# Side-chain swaps in an antibody Fv against a Dyadobacter DUF86 protein

Target, a DUF86 domain-containing protein from Dyadobacter: MKNNLGDPERLAHILEAIENIEMFLQNMDFAEFEISKLHLSATERQLEIIGEATASISSDTKLKFPEIEWQPIKRFRNIIAHEYFGVSTQILWGVVRKELPTLKLQIQNAIDHLNR

Starting Fv, with heavy (HC) and light (LC) chains each numbered sequentially: VH: QVQLPESGPRLVKPSETLSLTCSVSGESITDAIYIYTWIRQHPGKGLEWIGNIDQYEFTNYSPSLKTRLTISIDTSKNQFYLRLNSATAADTAVYYCARFWFWYDDDTGTLIPTAVWGQGTTVTVSS VL: DIVMTQSPLSLPVTPGEPASISCRSSQSLVDSRGDNLLDWYLQKPGQSPQLLIYLASNRASGVPDRFSGSGSGTYFTLKISRVEAEDVGVYYCMQALQASPTFGQGTKVEIK

The predicted pose of the binder on its target:
């Protein structure tokens, strides 16, 4: 069982990784993303960081923020590594464009709450 | 329990558009990263993959059908659709919708695929 | 596209005896993680296909342990250690490596 003393830092790492992805993909569409090994690799690394930090967050903190879908977020690392139906690049883009904006707001709210 | 009933006209005239709906029940299309799929089976023959779509509207189409095929999804109605233009008698088949899913095993850290199939609907293309 | 070839196409069996079905792919089904993206399905008479084996060797939930899968690369085998009457139907291998997956022709297993 992981203690919760480092949870604010783990949440900050999640937020930073999301912000890095936003910066990497600024003004980029899927057609450009799909063929760029640089942007694919950079984005995959940041999603791995998000997944690992999520796995390290304590159960106590996860219970405080039930609006955050902790199990799906933990799976980001493993989902992008799987190549079923050759769709991993499309799944990666979908996560980044459709899931991360909501997660960013939820993580920021959790950080603000814990700093009180 | 997840169910994927197919619906649409059972008889289609040649040159018209074959249109089918898959209604998803027992889960929301947005609950996870699902791959929604159309597969068909010609009389007395094996399975043929047609195409798929995800909740982000990315599609993949069978190369042999690509020029006539559109797959779409409506997350608000919890449905996905098949449209096959310029139907011919060769399009007569049982049409299945299917959903592939990857669930995460926390103990092993692996993604485990699963599949749910509809019961199938027979479409006949005949003049 | 990847061609999947099954053998035999028809397999009459005696209950209680073993059965074996092979599947060959026109190219390797190994992904970047070393997994073999080869699945086996059973379509019982009058039913939709159901997943039996995924990633070449893993039994799907609820599948009896008399079913086993093996193989790697381009050659795969499904074995039934002792066939039961409920095992009749058409067995398909499917490659899931590409965006456009393909099925083998099917192997019809029936009681003789």

None of these binders has been made or tested, and all structures and binding effects are computed predictions.

## HC F58M, F100I and P113N

The first candidate swaps HC F to M at position 58, F to I at 100 and P to N at 113. In the starting design, which serves as the reference, HC F58 lies against target Q90 and W93, HC F100 against target F85, and HC P113 against target Y84.

This triple variant is predicted to bind more weakly than the reference. It has no reliable pose from which to read contacts. Each swap removes a ring beside a target aromatic, which may loosen the fit, but their effects cannot be separated.

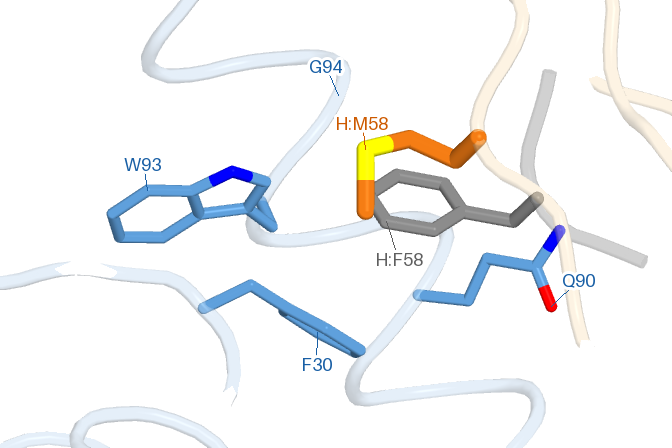
HC F to M at position 58, with the old side chain gray, the new one orange, and target F30, Q90, W93 and G94 blue. Here and below, any dashes link polar atoms that lie close in one sampled model; only those that persist from model to model count as bonds in the text.

## HC Q55P and G109V

Here HC Q goes to P at position 55, and G to V at 109. HC Q55, in CDR-H2, hydrogen-bonds to target E99, while HC G109, in CDR-H3, makes no lasting contact.

What the pair produces is weaker predicted binding, with no dependable pose. Proline cannot donate that hydrogen bond, and either swap could restrict the shape of its loop.

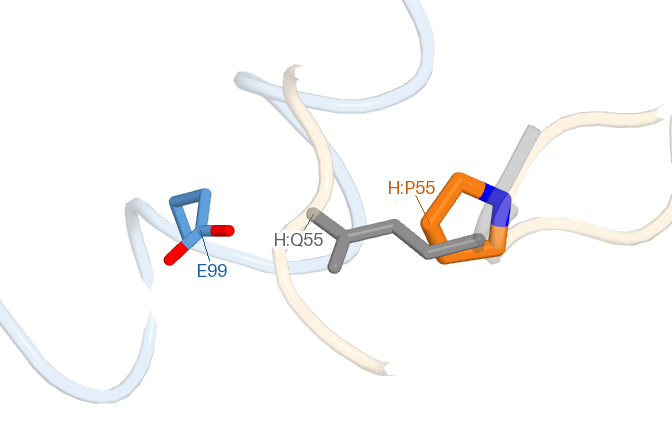
HC Q to P at position 55, overlaid on the earlier pose, with target E99.

## HC Y56D and D106E, LC S32T

The swaps are HC Y to D at position 56, HC D to E at 106 and LC S to T at 32. HC Y56 rests on target G94, K98 and E99 and hydrogen-bonds to E99. HC D106 forms a salt bridge with target K74, and LC S32 hydrogen-bonds to target E83.

Predicted binding after these swaps: greatly reduced. The pose is uncertain. Losing the tyrosine is the biggest chemical change, although a longer acid or an added methyl could also upset a polar contact.

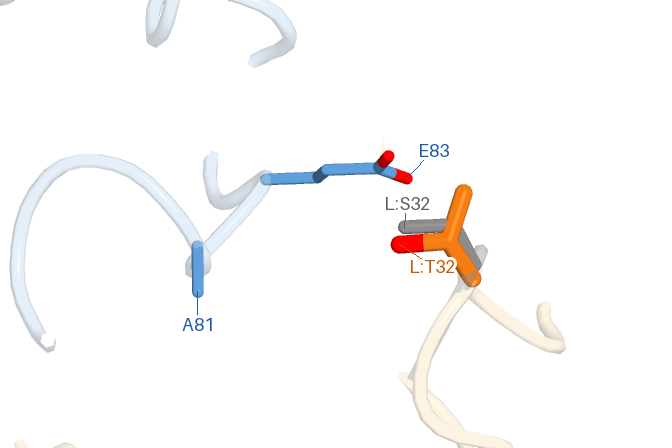
LC S to T at position 32, overlaid on the earlier pose, with target A81 and E83.

## HC F58V and F102Y, LC Y54F

This candidate takes HC F to V at position 58, HC F to Y at 102 and LC Y to F at 54. HC F58 contacts target Q90 and W93. HC F102 sits against target Y84, which the framework residue LC Y54 only grazes.

The variant's computed binding is far weaker than the reference's, and no convincing pose emerges. Valine may be too short to cover target W93, though the hydroxyl added at one site and removed at another could also matter.

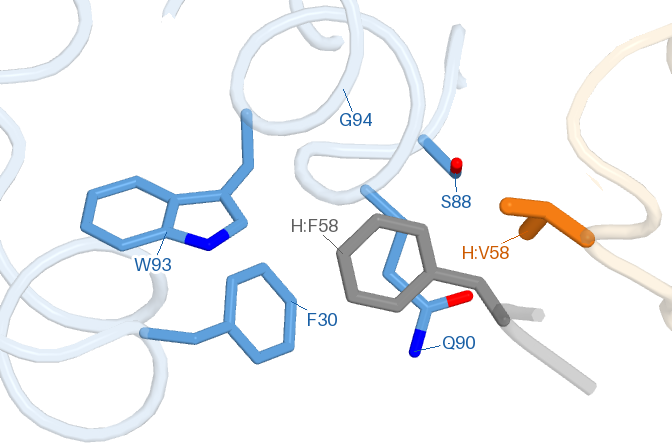
HC F to V at position 58, with target F30, S88, Q90, W93 and G94.

## HC Y56S, LC L37V and Q98S

HC Y becomes S at position 56, LC L becomes V at 37, and LC Q becomes S at 98. HC Y56 covers target G94, K98 and E99, LC L37 meets target E83 and Y84, and LC Q98 brushes target F85 and G86.

Together they yield weaker modelled binding and an unresolved pose. All three side chains shrink, so lost contact surface is a plausible cause.

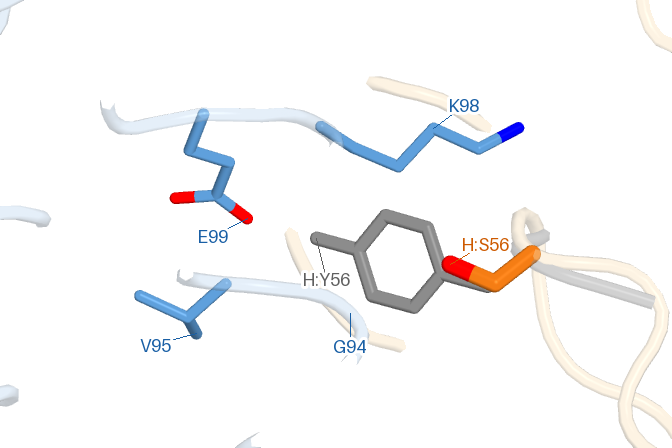
HC Y to S at position 56, with target G94, V95, K98 and E99.

## HC Y56D

The swap of HC Y to D at position 56 now comes alone. The tyrosine lies over helical target G94, between contacts with K98 and E99.

Expected binding after the swap: reduced. No trustworthy pose is found. Glycine leaves a flat patch on a helix that a ring can cover, and aspartate probably cannot fill it. Its charge may also sit poorly near target E99.

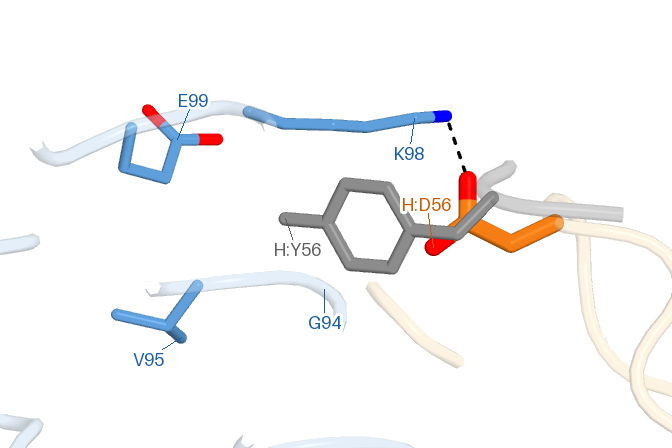
HC Y to D at position 56, with target G94, V95, K98 and E99.

## HC L111V

This candidate changes HC L to V at position 111, a CDR-H3 residue touching target N78 and H82.

Its binding is predicted to be stronger, and it becomes the reference. HC V111 contacts target A81 and H82, HC F102 gains target F85, and the salt bridge from HC D106 to target K74 disappears. The smaller nonpolar side chain may let CDR-H3 settle differently against the target loop.

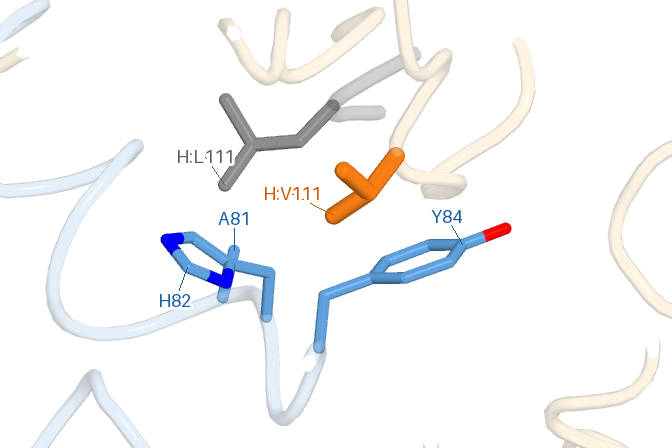
HC L to V at position 111, with the old binder overlaid on the new pose and target A81, H82 and Y84 shown.

## LC D39T

LC D goes to T at position 39. This CDR-L1 aspartate both touches target Y84 and hydrogen-bonds to it.

What the swap produces is weaker predicted binding. LC T39 keeps no persistent target contact. A carboxylate is a good acceptor for a tyrosine hydroxyl, and the shorter, neutral threonine probably cannot stand in for it.

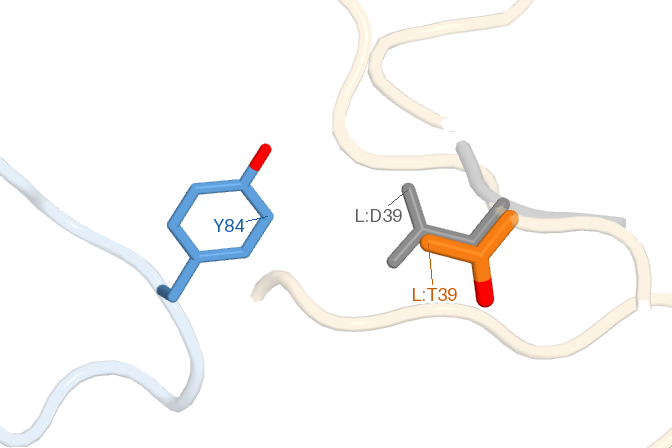
LC D to T at position 39, with target Y84.

## HC Y56F, LC R33K

The swaps are HC Y to F at position 56 and LC R to K at 33. HC Y56 spans target G94, K98 and E99, hydrogen-bonding to the last. LC R33 touches target A81 and hydrogen-bonds to its backbone.

Computed binding after both: essentially unchanged, so the reference stays. HC F56 keeps the packing, adds target V95 and makes a backbone hydrogen bond to target K98. LC K33 still touches target A81. Both original hydrogen bonds are gone, suggesting that the ring at HC 56 matters more than its hydroxyl.

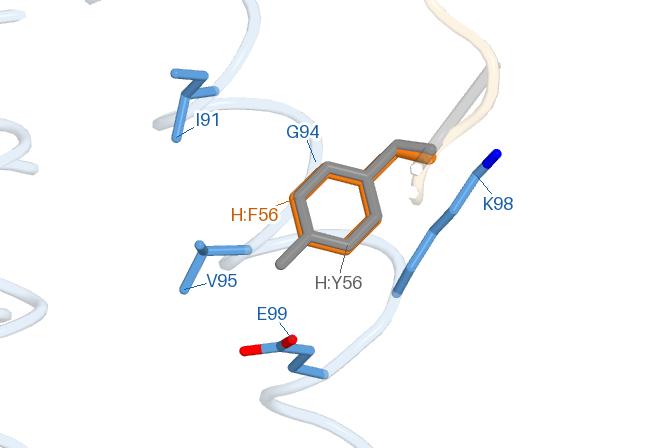
HC Y to F at position 56, with target I91, G94, V95, K98 and E99.

## HC Y56R

Here HC Y becomes R at position 56, replacing the ring that lies on target G94, K98 and E99.

The arginine variant is predicted to bind far more weakly, and its pose is unreliable. Although arginine could pair with target E99, it also brings positive charge near target K98. Aspartate fares poorly too, so the site appears to favor a neutral ring over either charge.

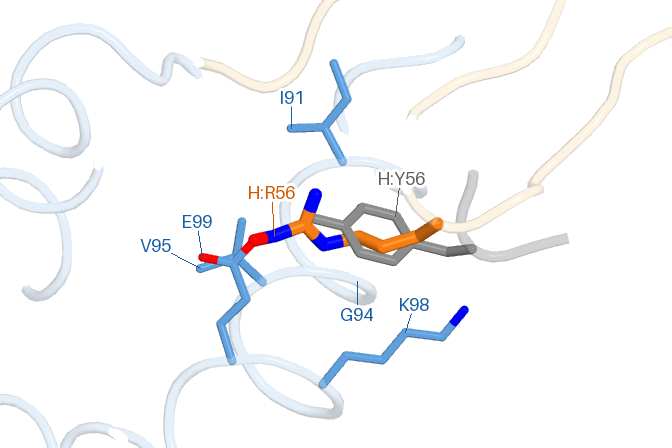
HC Y to R at position 56, with target I91, G94, V95, K98 and E99.

## HC F102W, LC R33D and Q98E

This candidate swaps HC F to W at position 102, LC R to D at 33 and LC Q to E at 98. HC F102 contacts target H82, Y84 and F85, with a backbone hydrogen bond to target N78. LC R33 holds target A81, and LC Q98 skims target F85 and G86.

The combination gives weaker predicted binding. HC W102 touches target N78, H82 and Y84 and hydrogen-bonds to the N78 backbone, but loses F85. LC D33 scarcely reaches target A81, and LC E98 stays peripheral. New contacts from HC D31 to target R75 and LC D35 to target H82 apparently do not compensate. Ring bulk or added negative charge near target E83 may be responsible.

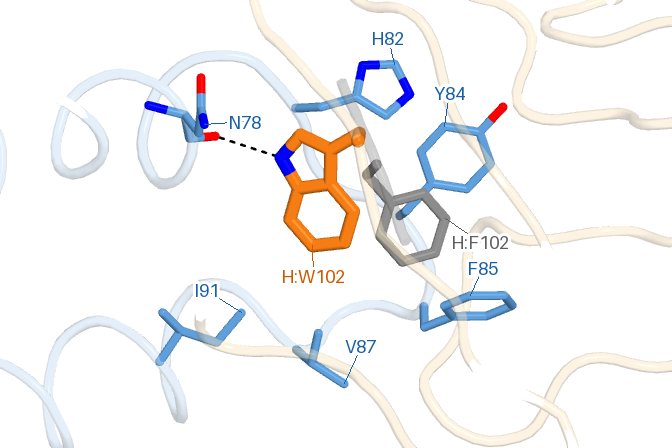
HC F to W at position 102, with target N78, H82, Y84, F85, V87 and I91.

## HC I29R and D107E

HC I goes to R at position 29, in CDR-H1, and D to E at 107, in CDR-H3. Neither original residue has a steady target contact.

Predicted binding after the pair: improved, and both are carried into the new reference. The new side chains make no steady contact either. However, HC T30 now touches target P72, and HC D54 hydrogen-bonds to target Q90 and meets I91. The effect is presumably indirect, and the contacts do not reveal which swap causes it.

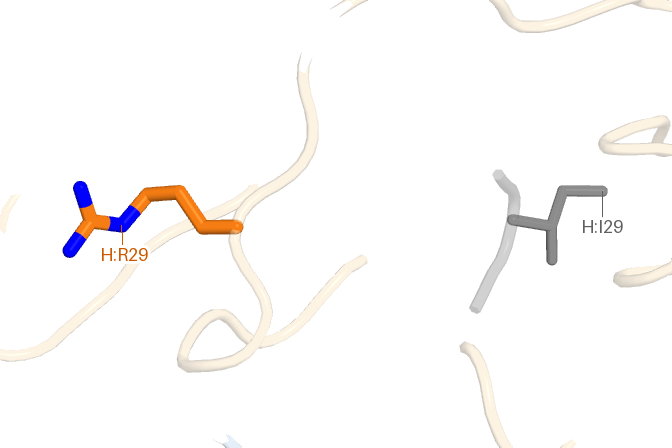
HC I to R at position 29, with the old binder overlaid on the new pose and no target residue near enough to draw.

## HC N60T and V111S

The swaps are HC N to T at position 60 and V to S at 111. In the reference, HC N60 only grazes target Q90, while HC V111 lies against target A81 and H82.

This variant's modelled binding is far weaker. HC T60 remains marginal, HC S111 keeps target H82 but loses A81, and HC D54 loses its hydrogen bond to target Q90. Reduced nonpolar packing at HC 111, a disturbed CDR-H2, or both could account for the drop.

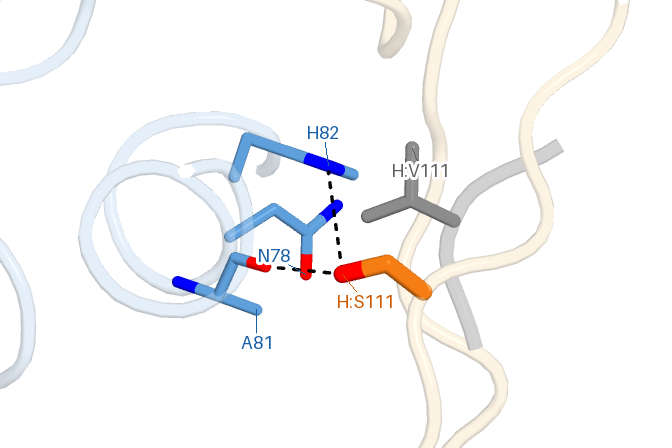
HC V to S at position 111, with target N78, A81 and H82.

## HC V111L, LC L37D and P101L

This candidate takes HC V back to L at position 111, LC L to D at 37 and LC P to L at 101. HC V111 touches target A81 and H82, LC L37 target Y84, and LC P101 target F85.

What the three produce is tighter predicted binding, and all are kept. HC L111 and LC D37 contact target Y84, and LC L101 contacts target F85. HC Y104 and LC R33 trade their packing on target A81 for a hydrogen bond and packing, respectively, at H82. LC S32 gains a hydrogen bond to the target A81 backbone, while HC D106 loses a salt bridge with target R77. The grip on the loop seems to rearrange, and no single swap can take the credit.

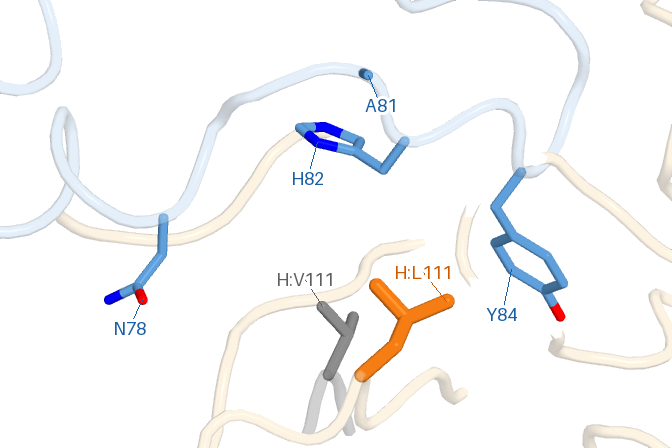
HC V to L at position 111, with target N78, A81, H82 and Y84.

## The resulting design

The best design overall: VH: QVQLPESGPRLVKPSETLSLTCSVSGESRTDAIYIYTWIRQHPGKGLEWIGNIDQYEFTNYSPSLKTRLTISIDTSKNQFYLRLNSATAADTAVYYCARFWFWYDDETGTLIPTAVWGQGTTVTVSS VL: DIVMTQSPLSLPVTPGEPASISCRSSQSLVDSRGDNDLDWYLQKPGQSPQLLIYLASNRASGVPDRFSGSGSGTYFTLKISRVEAEDVGVYYCMQALQASLTFGQGTKVEIK

It differs from the start by HC I to R at position 29, HC D to E at 107, LC L to D at 37 and LC P to L at 101. It is predicted to bind far better, with a confidently modelled interface.

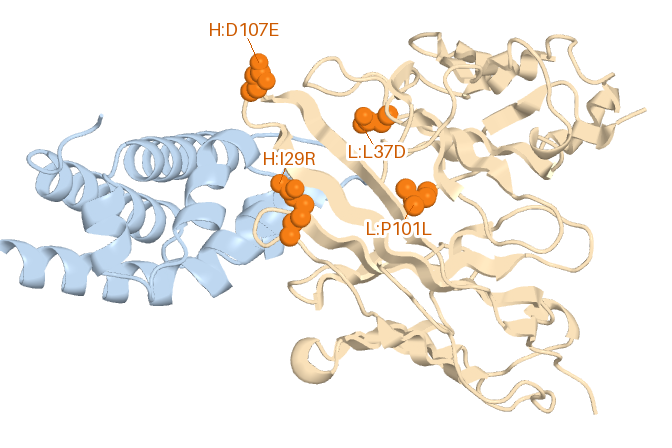
The final complex, with the target pale blue, the binder pale orange and the changed side chains as orange spheres.

## What the target asks of a binder

The predictions favor enclosing the target's loop residues Y84 and F85 with both chains. HC F102, L111 and P113 and LC L55 pack around Y84, and the LC D39 carboxylate hydrogen-bonds to it. F85 takes nonpolar partners, including HC F100 and LC L101, plus a backbone hydrogen bond from LC A96. HC 111 accommodates valine or leucine, with the preference apparently depending on its neighbors.

On the adjoining helix, they favor a neutral aromatic at HC 56 over target G94, and polar partners for target Q90 at HC D54 and N60. Phenylalanine at HC 58, beside target W93, also looks worth keeping, though it is never swapped alone.

They disfavor charge at HC 56 and threonine at LC 39. Serine at HC 56 or 111 and changes to the phenylalanines at HC 58, 100 and 102 are suspect, on the evidence of combined swaps only. The salt bridges from HC D106 appear dispensable, since predicted binding improves even as they are lost.